Designing a minibinder against rubrerythrin

The starting design is a 64-residue minibinder that lays two helices against a helical face of its target, rubrerythrin.

Target sequence: MSKYEGTQTEKNLQAAFAGESQARNKYTYFASKAKKEGFEQIAAMFLKTADNEKEHAKMWFKELNGIGDTAENLKAAADGENYEWTDMYEDFAKTADKEGFPELAIKFRAVAAIEKHHEERYRALLKNVEMQQVFEKSEVKVWECRNCGHIIVGTKAPEVCPVCAHPQSYFEIHAENY

Starting design: GFLENFIKFYIIMEELAEEYGISEDDFSDFFEALMDAMIEMYKNGNDTLTDDEFYDLFDDFFNQ

The two are predicted to dock like this:
């Protein structure tokens, strides 16, 4: 809850955050197009401006108390994803069907399925943070250093990577699908 | 169904992108291609892309 709650300034901050966020994204898409057309300098300018818009959006988001600790941010992200897949995209898909855009309706529902997957991931990470199981598990796991890729087997990520000397914060559970 | 099949391959896409260092632009382009191919199959009464079909699409997209 921000000190602006219930005011027009709160609404203006929300609109500024949304507008800056949209501009930031659009400029990255414009940069990609410029690069494909051979305009490297123009592409670089779009990316530089996109970074500025990101910092503007962050400033307004901070005024809204949008950034908390990691547990608070994971919860906020999970709740946002839940709204998107349970309410927003399903409503949009139904409307698209009614208006004669059935392929777009399928796309809305497909994106909603991705958002459900994102919510599930955020809630699992939140549970790990709340149970102090980010760097230690109740059973043996395969850990990978995010910096150098070194693999270690154990119930706990090492305090220091034995190959590159990065701290425990660089370890994660090694994901394999083979 | 369609959505479960789509999510399976989306997750595989994320893993492949990390493994092969696929750029964000290429990931986005392939995501659109996968979505369009699966929607087209769905319109023709086929709600399931097979593993072989997915990897053929992936290989065709990135080896041209």
């Amino acid at each position: 809850m921000s000190k602006y709650e219930g005011t027009q300034t709160e609404k203006n901050l929300q609109a500024a955050f949304a507008g800056e966020s949209q501009a930031r994204n659009k400029y990255t898409y414009f940069a990609s197009k410029a690069k494909k057309e051979g305009f490297e300098q123009i592409a670089a300018m779009f990316l530089k401006t996109a970074d500025n818009e990101k910092e503007h959006a962050k400033m307004w988001f901070k005024e809204l108390n949008g950034i908390g600790d990691t547990a608070e941010n994971l919860k906020a992200a999970a709740d946002g994803e839940n709204y998107e897949w349970t309410d927003m995209y399903e409503d949009f898909a139904k409307t698209a069907d009614k208006e004669g855009f059935p392929e777009l309706a399928i796309k809305f529902r497909a994106v909603a399925a991705i958002e459900k997957h994102h919510e599930e991931r955020y809630r699992a990470l939140l549970k790990n943070v709340e149970m102090q199981q980010v760097f230690e598990k109740s059973e043996v796991k395969v850990w990978e250093c995010r910096n150098c890729g070194h693999i270690i087997v154990g119930t706990k990520a090492p305090e220091v990577c034995p190959v590159c000397a990065h701290p425990q914060s660089y370890f994660e559970i090694h994901a394999e699908n083979y | 169904g369609f959505l479960e099949n789509f999510i399976k391959f989306y997750i595989i896409m994320e893993e492949l992108a990390e493994e092969y260092g696929i750029s964000e632009d290429d990931f986005s382009d392939f995501f659109e291609a996968l979505m369009d191919a699966m929607i087209e199959m769905y319109k023709n009464g086929n709600d399931t892309l097979t593993d072989d079909e997915f990897y053929d699409l992936f290989d065709d997209f990135f080896n041209q």

The binder's first helix runs along the target's Ile106, Ala110, Ile114 and His117. Its second shares much of that surface and forms salt bridges with the target's Lys36, Glu103 and Lys107. All structures and binding effects here come from computation, with nothing measured in a laboratory. Mutations are always in the binder, and each mutant is built on and compared with the incumbent, the best design so far.

1. The binder's Tyr10 rests on the target's Ile114, Ile11 on His117, and Glu14 pairs with Arg121. What does p.Tyr10Lys/Ile11Lys/Glu14Gln do to predicted affinity? Result: It reduces it sharply. No reliable bound arrangement emerges. Placing charges where nonpolar surfaces met is probably costly, though the lost acid may also matter.

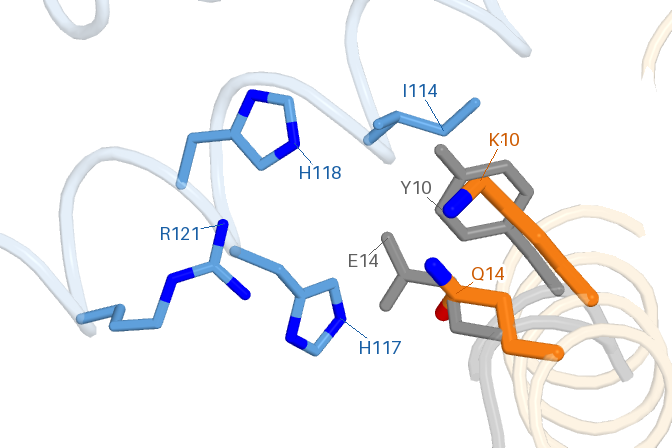
Mutations p.Tyr10Lys/Glu14Gln near the target's Ile114, His117, His118 and Arg121, with old side chains gray, new ones orange and target residues blue. Throughout, dashed lines are the polar contacts of just the one model drawn; the text counts only contacts that most of the models share.

2. Ile7 contacts the target's Ile114, Met35 its Lys107 and Ala110, and Lys43 forms a salt bridge with its Glu103. How would you characterise the impact of p.Ile7Leu/Met35Leu/Lys43Met on the bound state? Result: The modelled bound state is stabilised, and this becomes the incumbent. Leu7 reaches His117, Leu35 keeps Lys107, and Met43 lies against Pro102 and Glu103. Better nonpolar fit may outweigh the salt bridge, but no single mutation can claim the credit.

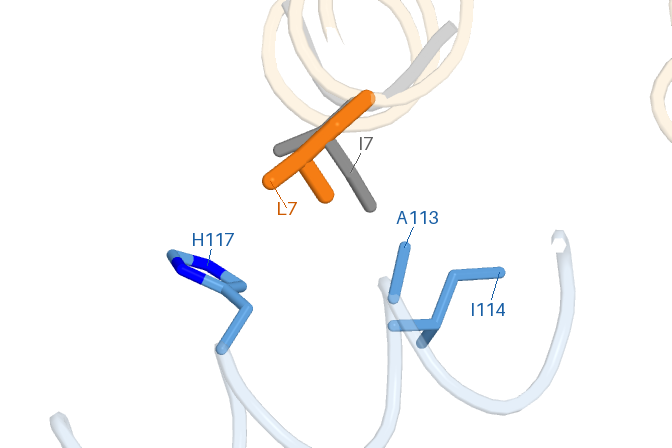
Mutation p.Ile7Leu with the target's Ala113, Ile114 and His117.

3. Phe2 touches the target's Ile106, Asp29 pairs with its Lys36, and Leu35 meets its Lys107. Would ordering p.Phe2Met/Asp29Leu/Leu35Ile give us a better binder? Result: No, a worse one is predicted. Met2 and Ile35 keep their partners, but Leu29 has none. Elsewhere, Leu3 leaves the target's Ala110 and Asp36 loses its bridge to Lys107, suggesting a subtly shifted fit.

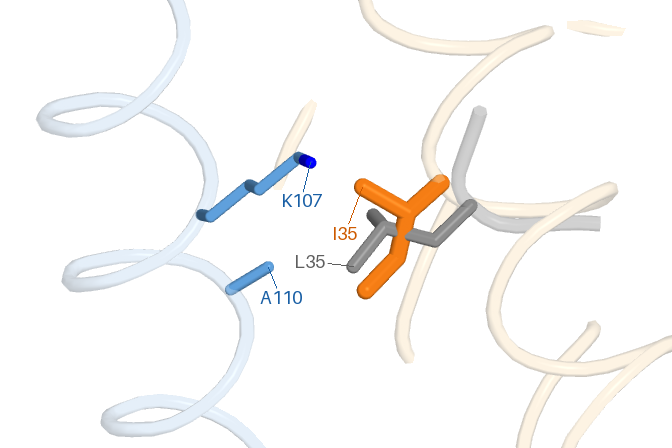
Mutation p.Leu35Ile with the target's Lys107 and Ala110.

4. Phe2, Leu7 and Phe31 sit against the target's Ile106, His117 and Ile114, respectively. Do we keep or toss p.Phe2Met/Leu7Ile/Phe31His? Result: Toss; predicted binding worsens. Ile7 moves to Ala113 and Ile114, while Met2 and His31 only graze their partners. The phenylalanine rings probably cover these isoleucines better than a flexible chain or a smaller, polar ring.

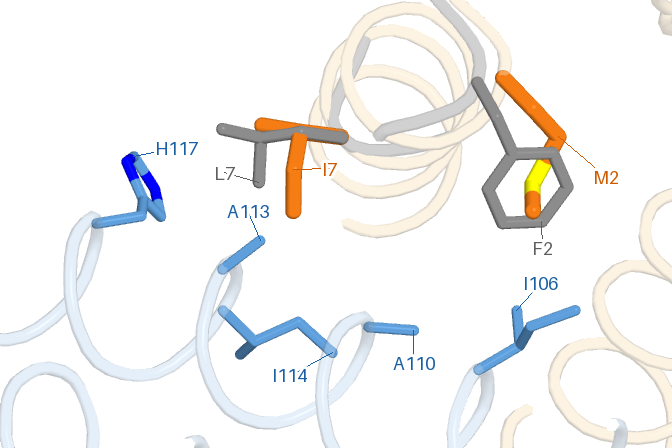
Mutations p.Phe2Met/Leu7Ile with the target's Ile106, Ala110, Ala113, Ile114 and His117.

5. Asp25 hydrogen-bonds to the target's Ser32, Ile39 nestles among its Glu103, Ile106 and Lys107, and Met43 covers its Pro102 and Glu103. What happens to affinity with p.Asp25Gln/Ile39Glu/Met43Lys? Result: The prediction falls steeply. Gln25 keeps the hydrogen bond, and Lys43 regains the Glu103 bridge but leaves Pro102. Glu39 loses touch with Glu103, and Asp29 with the target's Lys36. An acid pressed against Ile106, near another acid, is a plausible culprit.

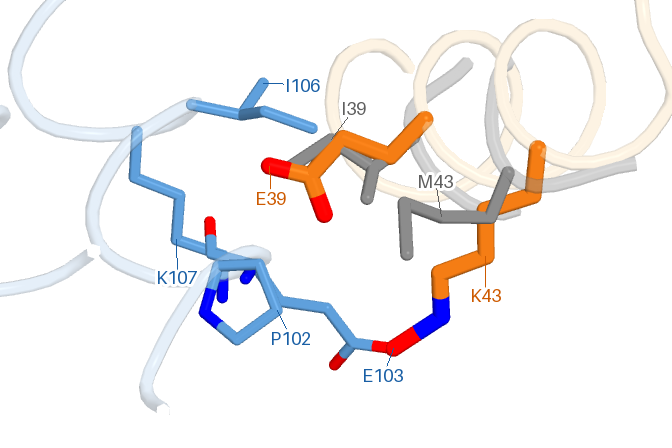
Mutations p.Ile39Glu/Met43Lys with the target's Pro102, Glu103, Ile106 and Lys107.

6. Leu7 meets the target's His117, Tyr10 its Ile114, and Asp36 pairs with its Lys107. How does p.Leu7Ile/Tyr10Val/Asp36Tyr affect the bound state? Result: It is strongly destabilised in the model, which finds no dependable placement. Valine may be too short to replace the tyrosine ring, and Tyr36 cannot form a salt bridge, but these effects cannot be separated.

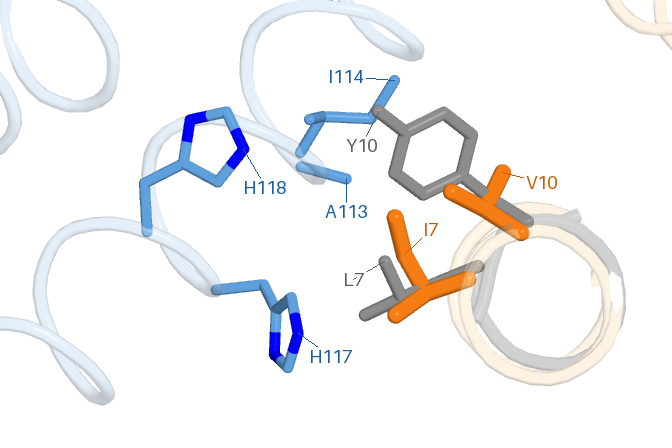
Mutations p.Leu7Ile/Tyr10Val with the target's Ala113, Ile114, His117 and His118.

7. Ile12 has no lasting target contact, Ile39 touches the target's Glu103, Ile106 and Lys107, and Tyr42 leans on its Ile106. Would p.Ile12Leu/Ile39Val/Tyr42Lys be a better binder to order? Result: Yes, it is predicted to be better, and it becomes the incumbent. All three positions keep their contact patterns, so these explain little. Met43 now also reaches Ile106, perhaps because its slimmer neighbours make room.

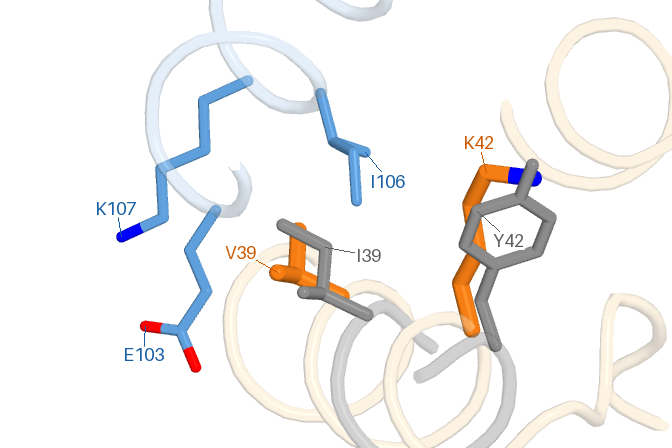
Mutations p.Ile39Val/Tyr42Lys with the target's Glu103, Ile106 and Lys107.

8. In the incumbent, Leu3 contacts only the target's Arg109. Keep or toss p.Leu3Tyr, binding-wise? Result: Keep; computed binding improves, giving a new incumbent. Tyr3 spans the target's Ile106, Arg109 and Ala110, and Leu7 adds a contact with Ile114. This lone mutation earns the credit, probably because its broad ring fills space beside the small alanine.

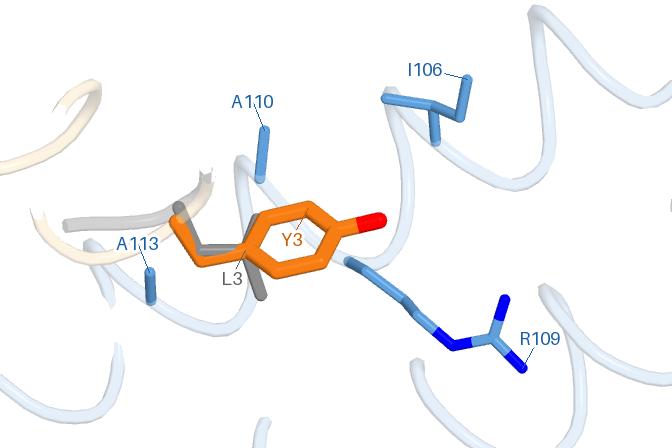
Mutation p.Leu3Tyr with the target's Ile106, Arg109, Ala110 and Ala113.

9. Ile11 lies on the target's His117, Asp25 bonds to its Ser32, and Phe31 covers its Ile114. What does p.Ile11Gln/Asp25Glu/Phe31Lys do to affinity? Result: It greatly reduces predicted affinity, leaving no trustworthy pose. As in mutant 1, polar or charged groups replace nonpolar ones around Ile114 and His117, where shedding their water is likely expensive.

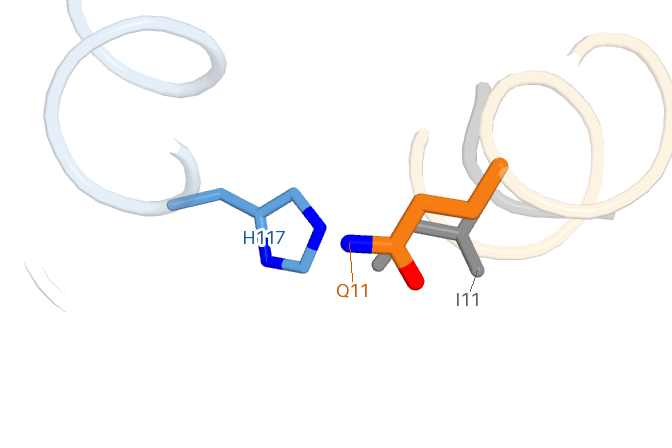
Mutation p.Ile11Gln beside the target's His117, with the mutant laid onto the earlier design's pose.

10. Tyr3 spans the target's Ile106, Arg109 and Ala110, Met43 covers its Pro102, Glu103 and Ile106, and the loop residue Ile22 makes no steady target contact. What is the impact of p.Tyr3Leu/Ile22Leu/Met43Arg on the bound state? Result: The computed complex is greatly destabilised. Leu3 retains only Arg109, while Arg43 keeps the methionine's partners and adds a bridge to Glu103. Losing the ring probably contributes, though the contacts alone do not explain so large a drop.

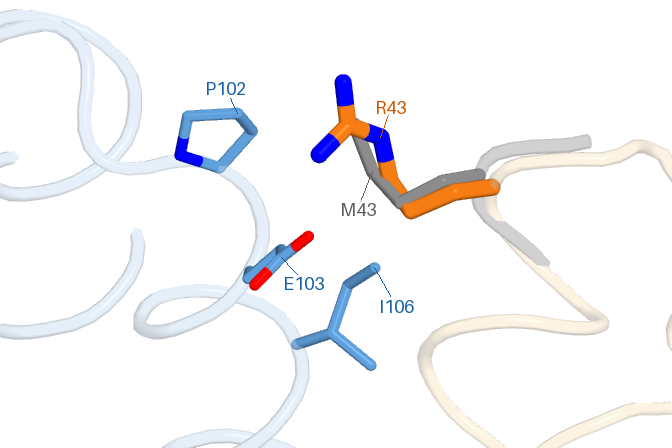
Mutation p.Met43Arg with the target's Pro102, Glu103 and Ile106.

11. Asp29 forms a salt bridge with the target's Lys36. Would ordering p.Asp29Asn give us a better binder? Result: No, a roughly equivalent one by prediction, and the incumbent stays. Asn29 makes no persistent contact, so the bridge seems to contribute little, perhaps because water solvates these charges about as well.

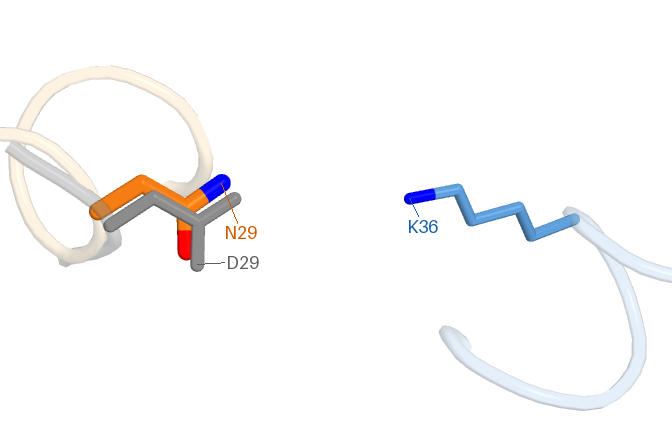
Mutation p.Asp29Asn with the target's Lys36.

12. Leu7 touches the target's Ile114 and His117, Ile11 its His117, and Asp25 its Ser32. Is p.Leu7Phe/Ile11Thr/Asp25Gly one to keep or toss? Result: Toss; modelled binding weakens. Phe7 holds only His117, and Thr11 and Gly25 lose their partners. Thinner coverage may be responsible, and glycine can also loosen a helix.

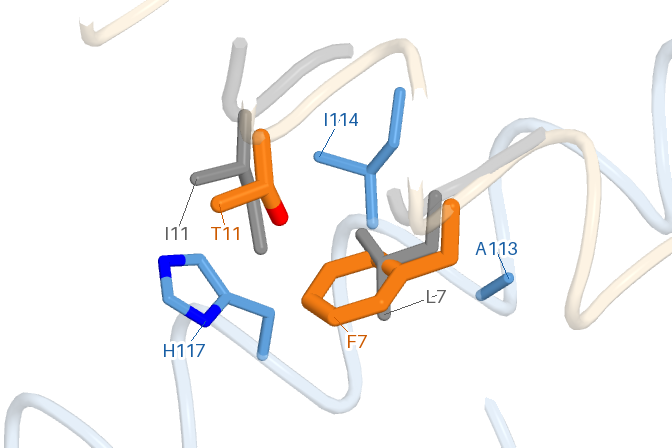
Mutations p.Leu7Phe/Ile11Thr with the target's Ala113, Ile114 and His117.

13. Tyr3 lies across the target's Ile106, Arg109 and Ala110, while Glu18 and Glu19 have no regular partners. How does affinity respond to p.Tyr3Leu/Glu18Val/Glu19Lys? Result: It is predicted to fall. Leu3 again keeps only Arg109. Val18 and Glu15 reach the target's Asn177, and Lys19 its Tyr178, but these contacts at the chain's end apparently cannot replace the tyrosine.

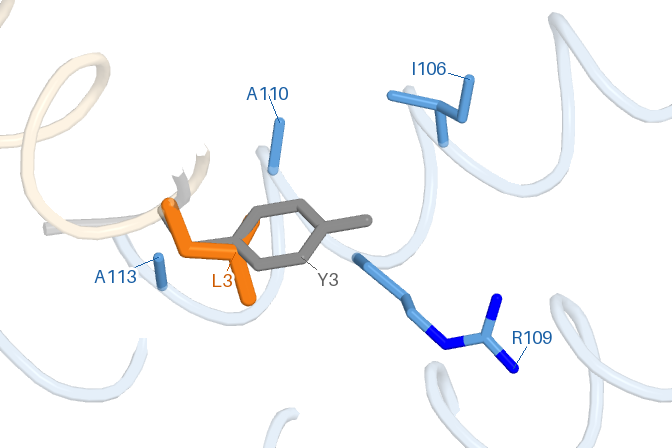
Mutation p.Tyr3Leu with the target's Ile106, Arg109, Ala110 and Ala113.

14. Ile11 meets the target's His117, Phe31 its Ile114, and Met43 its Pro102, Glu103 and Ile106. How would you describe the effect of p.Ile11Phe/Phe31Trp/Met43Val on the bound state? Result: It is destabilised in the prediction. Both new rings keep their partners and Leu7 gains the target's Ala113, but Val43 leaves Pro102 and merely brushes Glu103 and Ile106. Valine probably lacks the reach, although the bulkier rings may share the blame.

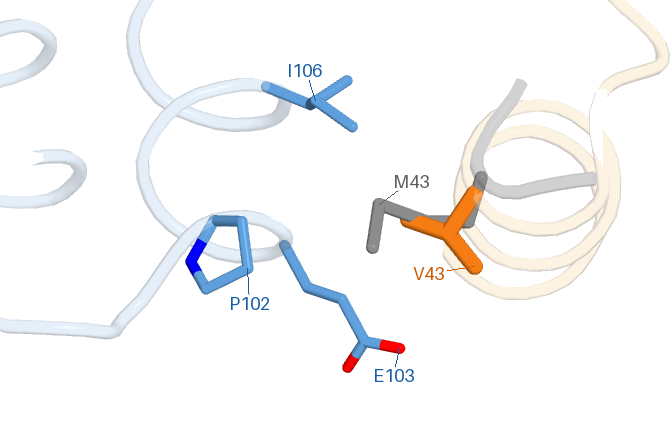
Mutation p.Met43Val with the target's Pro102, Glu103 and Ile106.

15. Phe2 rests on the target's Ile106, Asp29 pairs with its Lys36, and Met43 spans its Pro102, Glu103 and Ile106. Would p.Phe2Trp/Asp29Asn/Met43Phe buy us a better binder? Result: No, it is expected to bind worse. Trp2 adds the target's Ala110, Phe43 keeps the same partners, Asn29 skims Lys36, and Glu14 pairs with Arg121. However, Tyr3 loses Ile106. Since p.Asp29Asn alone changed little, crowding by the larger side chains is the likelier cause.

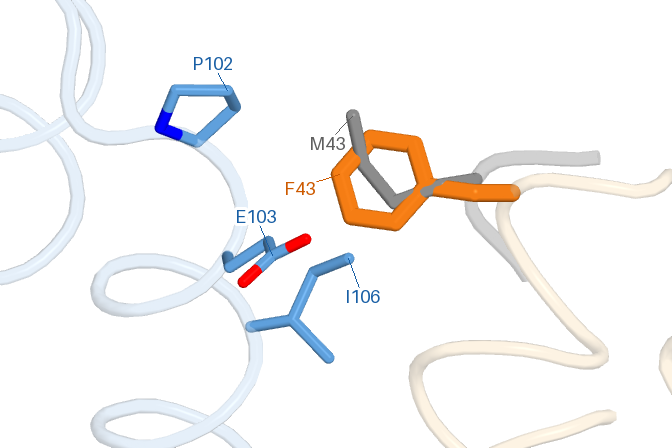
Mutation p.Met43Phe with the target's Pro102, Glu103 and Ile106.

16. Ile11 sits against the target's His117. Keep or toss p.Ile11Val? Result: Either; predicted binding is about the same, so the incumbent stays. Val11 preserves the contact, suggesting that a slightly smaller nonpolar side chain suffices.

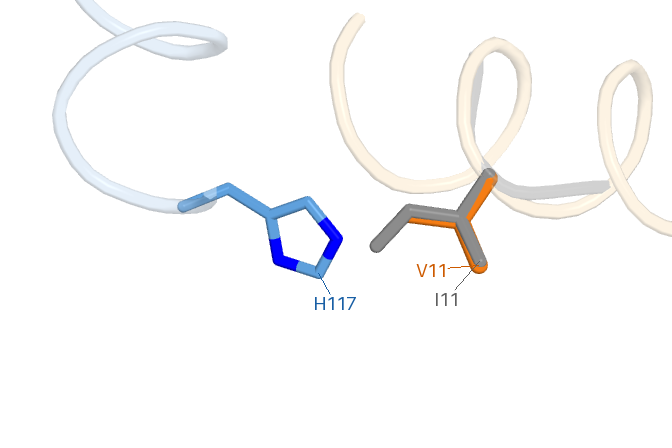
Mutation p.Ile11Val with the target's His117.

The overall best is mutant 8, which carries p.Leu3Tyr/Ile7Leu/Ile12Leu/Met35Leu/Ile39Val/Tyr42Lys/Lys43Met. It is predicted to bind far better than the starting design, with a confidently modelled interface.

Final design: GFYENFLKFYILMEELAEEYGISEDDFSDFFEALLDAMVEMKMNGNDTLTDDEFYDLFDDFFNQ

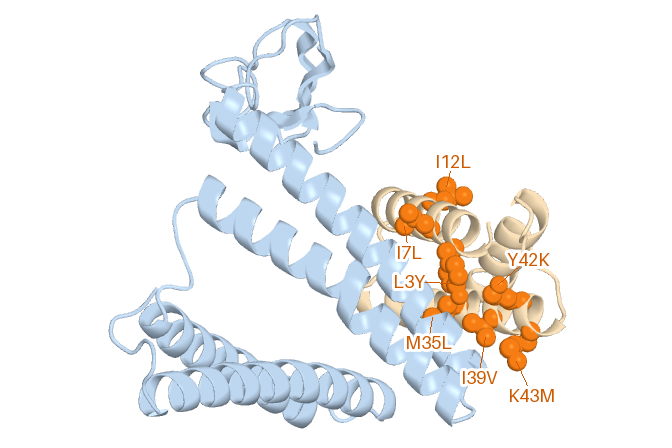
The final complex, with the target pale blue, the binder pale orange and side chains that differ from the start as orange spheres.

What, then, does this target want? The predictions favor well-fitted nonpolar coverage from its Pro102 to its His117. On the binder's first helix, that means Phe2 against Ile106, Tyr3 across Ile106, Arg109 and Ala110, Phe6 and Tyr10 on Ile114, Leu7 between Ile114 and His117, and isoleucine or valine at 11 against His117. On the second, it means Phe31 on Ile114, Leu35 against Lys107, a compact nonpolar residue at 39, and a long, flexible, uncharged methionine at 43. Lysine is accommodated at 42 beside Ile106. Among the polar contacts, Asp25 with the target's Ser32 and Asp36 with its Lys107 remain, while the Asp29 salt bridge appears dispensable.

The predictions disfavor polar or charged replacements at binder positions 10, 11, 31 and 39, shrinking position 3, and adding bulk indiscriminately around the target's Ile106. Nor do they reward exchanging Met43 for a salt bridge to its Glu103. Most of these preferences are inferred from combined mutations, and tyrosine at position 3 is the only predicted gain shown in isolation.